The binder, an antibody Fv, covers a patch of helices and an adjoining loop on a MarR-family DNA-binding transcriptional regulator from Actinomycetes. All structures and effects on binding described here come from computation, not experiment.

Target sequence: MSDSTSAPWLSADEAPAWRALISVLTTLPPAIDAQLKRDSGLNYFEYAILSALSEAPDRAVRMGQLAHLAAGSPSRLSHAVARLEKHGWVERRSVETATEARCVWAVLTDSGWDAIAAAAPDHVREARRLVFDVLTPEQVGQLTTIGRQLLMAAAPHMRSCLGPQD

Starting design: VH: EVQLVESGGGLVQPGGSLRLSCAASGFKLYPYIMHWVRQAPGKGLEWVASINQISFRLSYADSVKGRFTISADTSKNTAYLQMNSLRAEDTAVYYCARPPNKKQNEALGYWGQGTLVTVSS VL: DIQMTQSPSSLSASVGDRVTITCRASQSIGNYLAWYQQKPGKAPKLLIYSASKLQSGVPSRFSGSRSGTDFTLTISSLQPEDFATYYCQQTDVLSILVLTFGQGTKVEIK

A model of the two together, with the target as the first chain:
Amino acid sequence: MSDSTSAPWLSADEAPAWRALISVLTTLPPAIDAQLKRDSGLNYFEYAILSALSEAPDRAVRMGQLAHLAAGSPSRLSHAVARLEKHGWVERRSVETATEARCVWAVLTDSGWDAIAAAAPDHVREARRLVFDVLTPEQVGQLTTIGRQLLMAAAPHMRSCLGPQD
Amino acid sequence: EVQLVESGGGLVQPGGSLRLSCAASGFKLYPYIMHWVRQAPGKGLEWVASINQISFRLSYADSVKGRFTISADTSKNTAYLQMNSLRAEDTAVYYCARPPNKKQNEALGYWGQGTLVTVSS
Amino acid sequence: DIQMTQSPSSLSASVGDRVTITCRASQSIGNYLAWYQQKPGKAPKLLIYSASKLQSGVPSRFSGSRSGTDFTLTISSLQPEDFATYYCQQTDVLSILVLTFGQGTKVEIK
């Protein structure tokens, strides 16, 4: 190799894009959490759990699978489910029809379903305000493409979670 | 009384576009999951698309993916199916459907009367 | 990829007969199977949901049952208004946003 181990520095076009991306990744998640906390008493991870359970057959998902779907660690999931149980929105139990083994399942209660249904309108309004109202239709399409490409690089196990390519 | 009324069907040439409407009355569209199901002449039922208004997730049958778009407008209490790049095999009666209630949403309790889409040159 | 195999594709029966229609799922789907009746020119009508629960307003001669991945619709005593096509339908094991219908069973007068 050469005697200078120079880094592959970002180009004049790449550096501003990187800074914009990092600025969005730094500011957007706290803004979303603040909206959900203010309007619904939830953080985004709890919202994602309730949303995933609402779409599952019987409103039940195995705890291991739910961690994968909500993109969280098993430890983070266990703590979040415990908080949701205290609200009466989720229950943990064994579901006999799914397996013979003693698997722990998270189950959305009727109150939990009502909670996610009540929370969703304000969350959608905030997503529109922060992101979609300031983008053109072309930019929305580009965001989808860019997001999928970056996710394939950073977390290849997550590509199946985005669904099939449109 | 819960009612769903489809409209917007008609004759269209291959490659054309059509937008179907599903006007809901007797209930608020939110937060129901809404579905489109079609039936080609003399054939069985085929699921086409679904929308979950809580999660804003959309699902499509492989046969229509990339060509059809399901949407809902809660202010107009109406669901839509935008159909682009239409093909002869898209010829069918199109139904919109809704679960029996908000919480038992794995079956289709209410159906519209259907609207015919004919794709023919 | 869940496939529903509905059988028979058609049958002939007389008023008063006991009629049985079967759907088999290619995978375990729990109890998330519904049965529909459709008459010519009409929208489908929900008969049974959750494999065995009778929809409001549906006559008690209709019943549903499950054994493993086999689901059965039974009409205990066929009536003239029961000559129709019957469909089973299930959701995907991962999402209630993905539906699959059986091919249909036409019940005809003998």

Numbering runs sequentially along each chain, and residues not marked heavy-chain or light-chain belong to the target. Each variant is compared with the working design, the best so far.

The first variant changes light-chain Leu94, which grazes target Glu55, Ala56, Pro57 and Gln65, to Tyr. Predicted affinity is essentially maintained, and the edit is not kept. The ring rests against Gln65, apparently adding little.

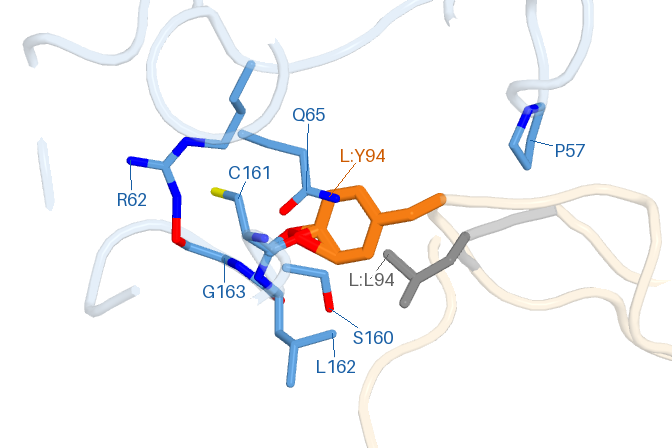
Light-chain Leu94 (gray) to Tyr (orange), with target residues including Pro57, Arg62 and Gln65 in blue. Dashes in these pictures mark polar contacts in a single prediction; the text counts only contacts that most of the models share.

Heavy-chain Tyr30 and light-chain Tyr32 both become Leu. The former packs against target Ala117 and Pro121 and hydrogen-bonds to the Ala117 backbone; the latter covers Pro57 and Asp58. The computed effect on binding is unfavorable. The pose shifts, and the leucines retain only the proline contacts, suggesting that at least one tyrosine's reach matters.

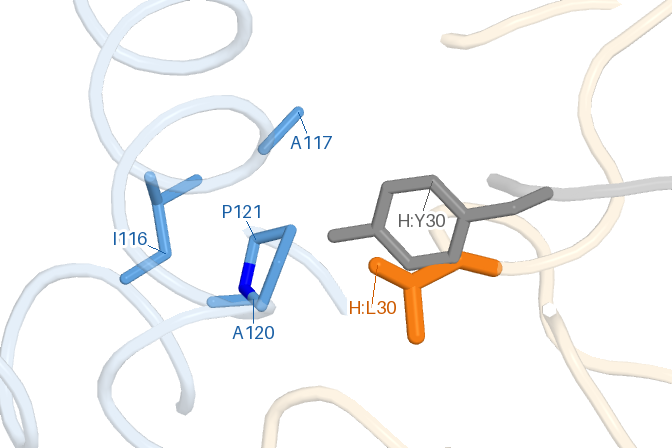
Heavy-chain Tyr30 to Leu, with target Ala117 and Pro121.

Light-chain Ile96, which lies against target Glu55 and Pro57 and shares a backbone hydrogen bond with Glu55, becomes Ala. This makes predicted binding stronger, and the edit enters the working design. The backbone bond survives, while heavy-chain Asn105 gains hydrogen bonds to the backbone of target Ser54 and Ala56. The smaller side chain may let the target loop settle against CDR-H3.

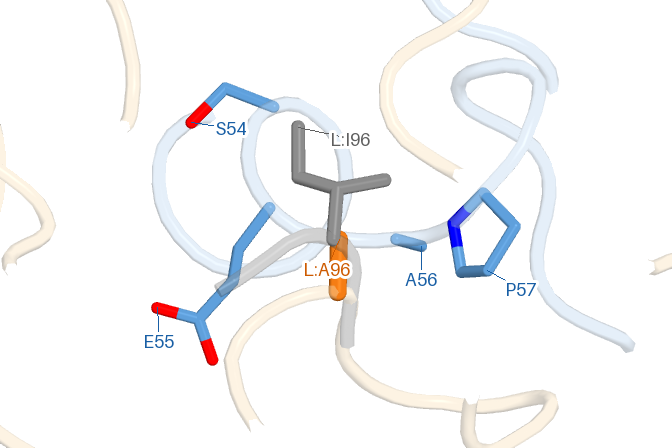
Light-chain Ile96 to Ala, with target Ser54 through Pro57.

Light-chain Ser95, which touches and hydrogen-bonds to target Glu55, becomes Ile. Modelled affinity holds about level, so Ser stays. The hydrogen bond disappears, perhaps offset by new packing of light-chain Ala96 against target Pro57.

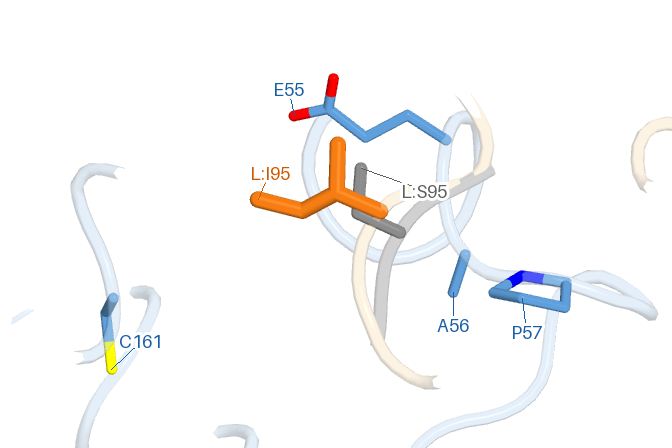
Light-chain Ser95 to Ile, with target Glu55, Ala56 and Pro57.

Heavy-chain Ile54, nestled against target Trp113, Ile116 and Ala117, and heavy-chain Ser59, which has no consistent contact, both become Leu. The predicted effect is favorable, and both are carried forward. Heavy-chain Leu54 keeps that packing and recovers a backbone hydrogen bond to target Tyr47 seen in the starting design, while heavy-chain Leu59 reaches Pro164. Better nonpolar fit at either site could be responsible.

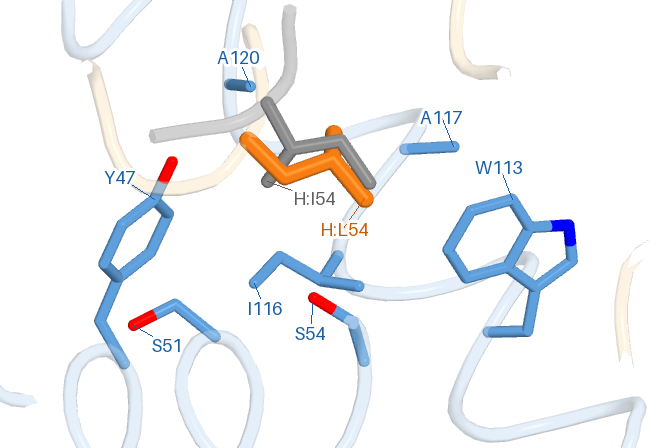
Heavy-chain Ile54 to Leu, with target Tyr47, Trp113, Ile116 and Ala117.

Heavy-chain Lys102 to Arg is paired with light-chain Leu94 to Gly. The lysine rests on target Trp113, and the leucine now contacts Gln65 and Leu69. Together the edits strengthen computed binding and join the working design. Arg keeps Trp113 and forms salt bridges with Asp110 and Asp114, despite nearby Arg59, while Gly only skims the loop. Charge pairing is a plausible cause, though neither edit is tested alone.

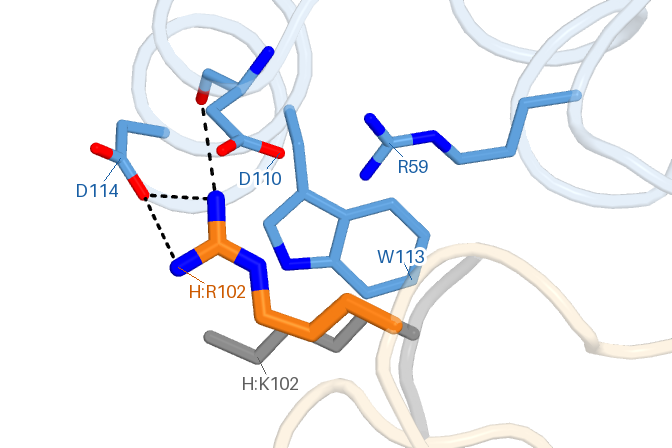
Heavy-chain Lys102 to Arg, with target Arg59, Asp110, Trp113 and Asp114.

Heavy-chain Leu54, in contact with target Tyr47, Trp113, Ile116 and Ala117, returns to Ile, and light-chain Asp92, which brushes Pro57, becomes Ser. Predicted affinity falls sharply. Ser remains marginal, but Ile loses Trp113, and hydrogen bonds to Ser54 and Asp58 are lost elsewhere. Branching close to the backbone may fit this hydrophobic site less well.

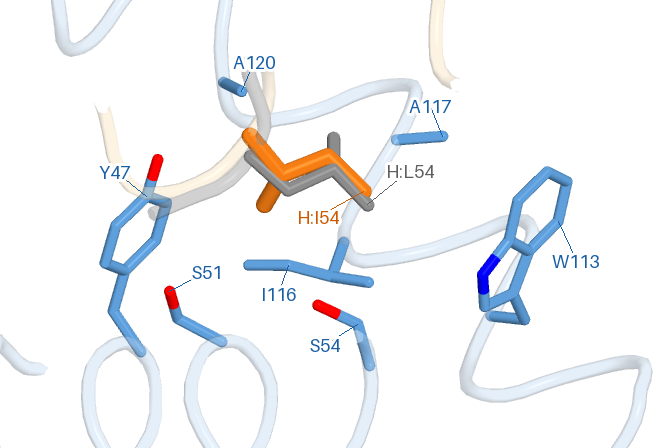
Heavy-chain Leu54 to Ile, with target Tyr47, Ser54 and Trp113.

Light-chain Asp92 to Tyr and light-chain Ser95 to Asn alter residues that now only skirt the target around Pro57. The computed effect is negligible, and neither is retained. Both replacements stay equally peripheral, which probably explains the tolerance.

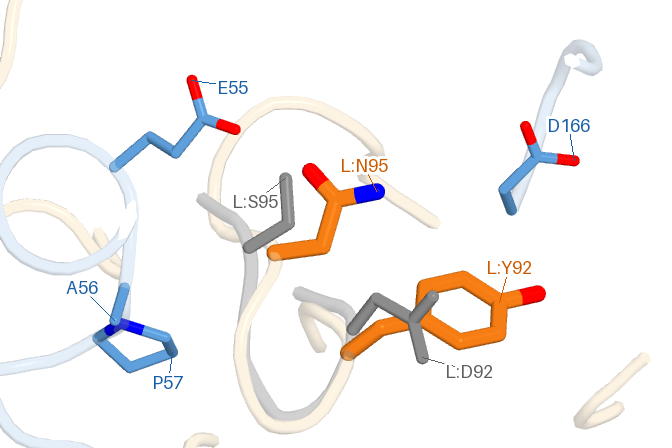
Light-chain Asp92 to Tyr and light-chain Ser95 to Asn, with target Glu55, Ala56 and Pro57.

Light-chain Tyr32, lying over target Pro57 and Asp58, becomes Phe. This makes little difference to predicted binding, and Tyr stays. The ring keeps Pro57 but loses Asp58, so the hydroxyl appears dispensable.

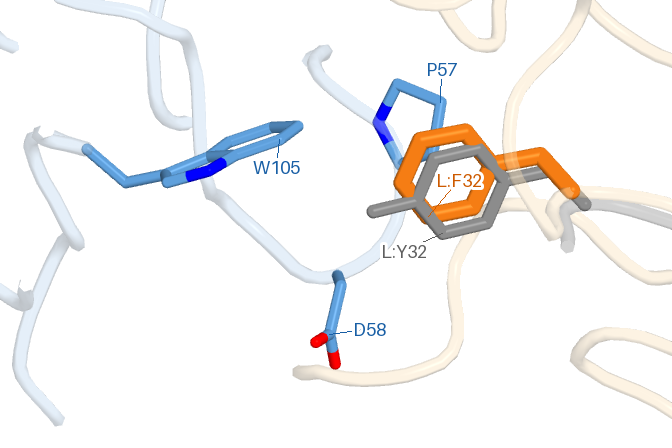
Light-chain Tyr32 to Phe, with target Pro57, Asp58 and Trp105.

Heavy-chain Ile33 and heavy-chain Arg57 both become Tyr. Each packs against target Glu55, and the arginine also forms a salt bridge with it. Modelled affinity drops steeply. Both rings touch Glu55, and heavy-chain Tyr33 bonds to its backbone, but the salt bridge goes, as do hydrogen bonds from heavy-chain Asn52 and light-chain Ala96. Bulky neutral rings seem to disrupt the polar network around this glutamate.

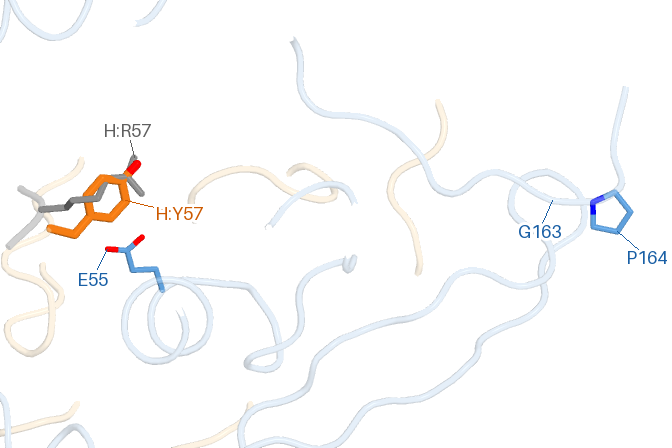
Heavy-chain Arg57 to Tyr, with target Glu55, Gly163 and Pro164.

Heavy-chain Asn105, hydrogen-bonded to the backbone of target Ser54, Ala56 and Asp58, becomes Arg, while light-chain Val93, at the fringe of Gln65, becomes Lys. The expected effect on binding is unfavorable. Arg keeps the Ser54 bond and gains a backbone bond to Pro57, but loses the others and approaches target Arg59; Lys makes scant contact. Charge repulsion and the loss of a compact amide may both contribute.

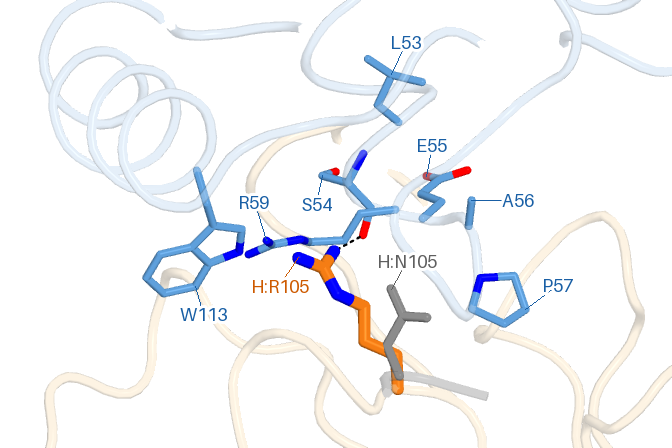
Heavy-chain Asn105 to Arg, with target Ser54, Ala56, Pro57 and Arg59.

Heavy-chain Arg57, the salt-bridge partner of target Glu55, becomes Leu, and light-chain Asp92, at the edge of Pro57, becomes Asn. The pair weakens predicted binding. Asn stays peripheral and Leu still touches Glu55, but the glutamate loses its salt bridge and its hydrogen bond from heavy-chain Asn52. Packing apparently cannot replace the positive charge.

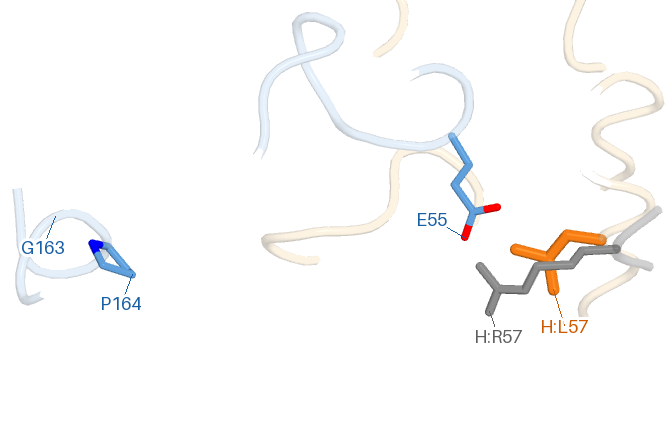
Heavy-chain Arg57 to Leu, with target Glu55, Gly163 and Pro164.

Heavy-chain Leu54 to Ile is combined with heavy-chain Leu59 to Phe, changing residues seated on the target's Trp113 patch and Pro164, respectively. Computed affinity decreases greatly. Ile keeps its packing but loses the Tyr47 bond, and Phe leaves Pro164. Both variants restoring this Ile fare badly, which suggests a preference for Leu, although each carries a second edit.

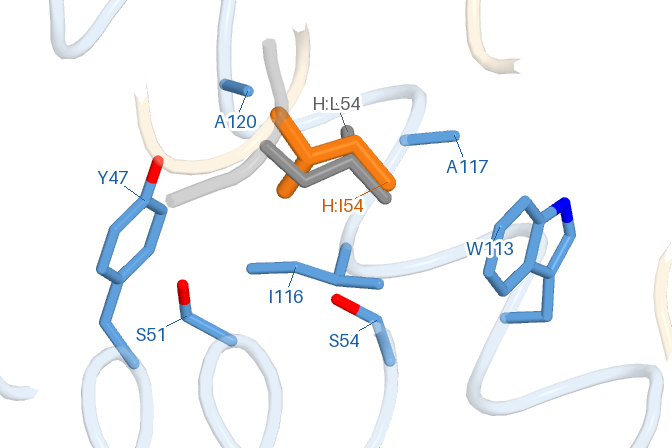
Heavy-chain Leu54 to Ile, with target Tyr47, Trp113, Ile116 and Ala117.

Heavy-chain Ile33, which leans on target Glu55, becomes Gln. The predicted effect is unfavorable. Gln hardly reaches the target, and heavy-chain Asn52 loses its hydrogen bonds to Ser54 and Glu55. The isoleucine probably braces that polar arrangement.

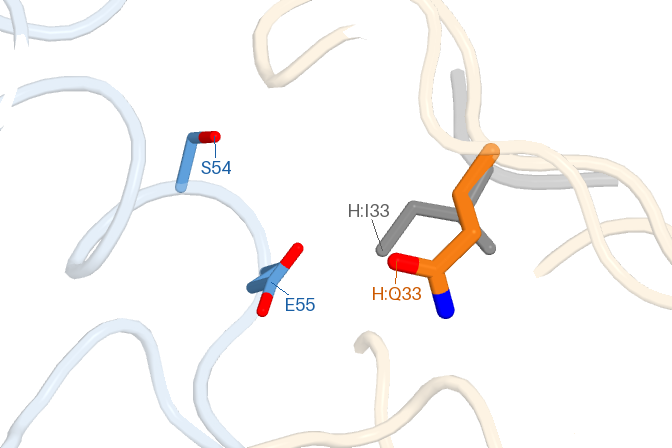
Heavy-chain Ile33 to Gln, with target Ser54 and Glu55.

Heavy-chain Leu54, on the target's Trp113 patch, becomes Tyr, and heavy-chain Arg102, paired with Asp110 and Asp114, becomes Gly. Modelled binding is far weaker. No reliable pose emerges, so contacts cannot explain the result. Crowding by the ring and removal of the charge are both possible causes.

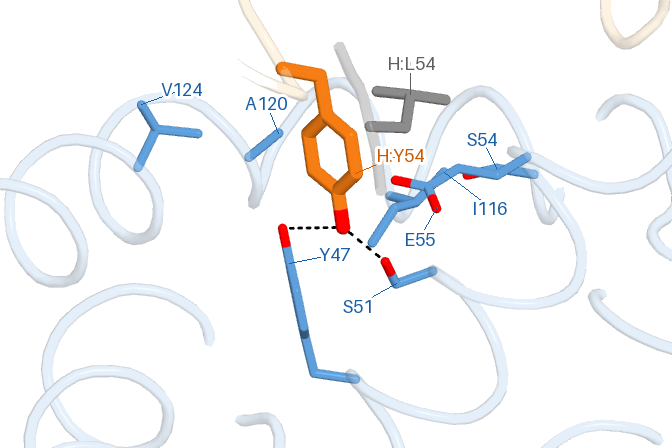
Heavy-chain Leu54 to Tyr, with target Tyr47, Ser51, Ile116 and Ala120.

Light-chain Gly94, which skims target Ala56 and Pro57, becomes Ala, and light-chain Leu97, packed against Glu55, becomes Lys. Predicted affinity decreases sharply. Ala presses on Ala56, Lys finds no stable partner, and the pose shifts, with heavy-chain Asn52 losing its bonds to Ser54 and Glu55. Either the added methyl or the lost nonpolar support could displace the binder.

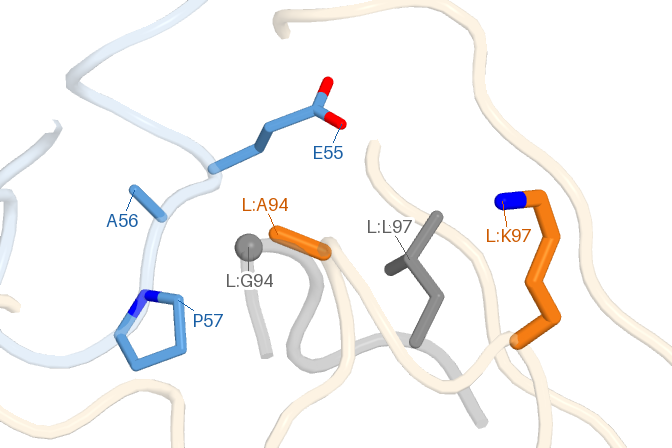
Light-chain Gly94 to Ala and light-chain Leu97 to Lys, with target Glu55 through Pro57 and the old binder overlaid on the new pose.

Light-chain Asp92, in glancing contact with target Pro57, becomes Ile. The computed effect is about neutral, and Asp stays. Ile is just as marginal, and the loss of a hydrogen bond from heavy-chain Gln104 to target Asp58 appears to cost little.

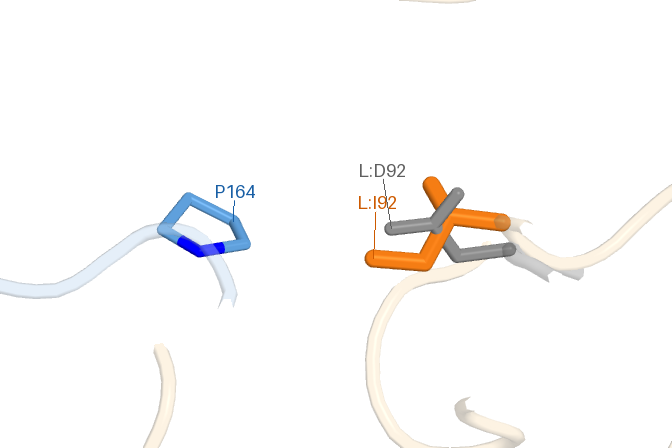
Light-chain Asp92 to Ile, with target Pro164.

The best design overall carries the heavy-chain edits Ile54 to Leu, Ser59 to Leu and Lys102 to Arg, and the light-chain edits Leu94 to Gly and Ile96 to Ala. It is predicted to bind far better than the starting design, with a confidently modelled interface.

Final design: VH: EVQLVESGGGLVQPGGSLRLSCAASGFKLYPYIMHWVRQAPGKGLEWVASINQLSFRLLYADSVKGRFTISADTSKNTAYLQMNSLRAEDTAVYYCARPPNRKQNEALGYWGQGTLVTVSS VL: DIQMTQSPSSLSASVGDRVTITCRASQSIGNYLAWYQQKPGKAPKLLIYSASKLQSGVPSRFSGSRSGTDFTLTISSLQPEDFATYYCQQTDVGSALVLTFGQGTKVEIK

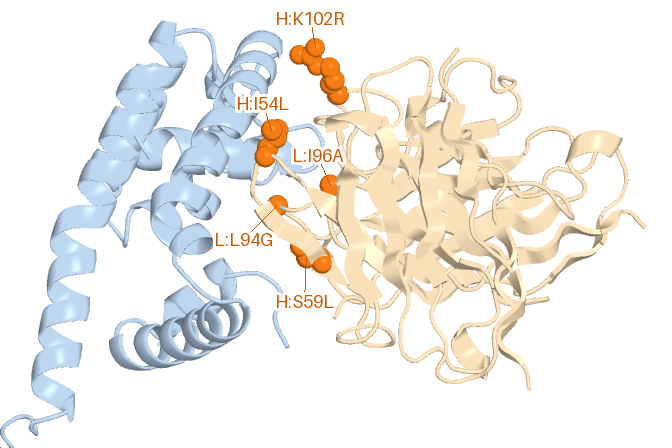
The final complex, with the target pale blue, the binder pale orange and side chains changed from the start as orange spheres.

The predictions favor a binder that surrounds target Glu55 with a positive charge at heavy-chain 57, hydrogen bonding from heavy-chain Asn52, and aliphatic support at heavy-chain 33 and light-chain 97. Along the neighboring loop, they favor a compact amide at heavy-chain 105, an aromatic ring at light-chain 32 and small residues at light-chain 96 and possibly 94. The Trp113 helix appears best matched by heavy-chain Tyr30, heavy-chain Leu54 and, facing its aspartates, heavy-chain Arg102, while heavy-chain Leu59 covers target Pro164. Many of these preferences rest on paired edits and remain inferences.

Light-chain positions 92 and 95 tolerate varied side chains without predicted gain. The models argue against stripping Glu55 of its partners, placing Ile or Tyr at heavy-chain 54, and putting a positive charge at heavy-chain 105 beside target Arg59.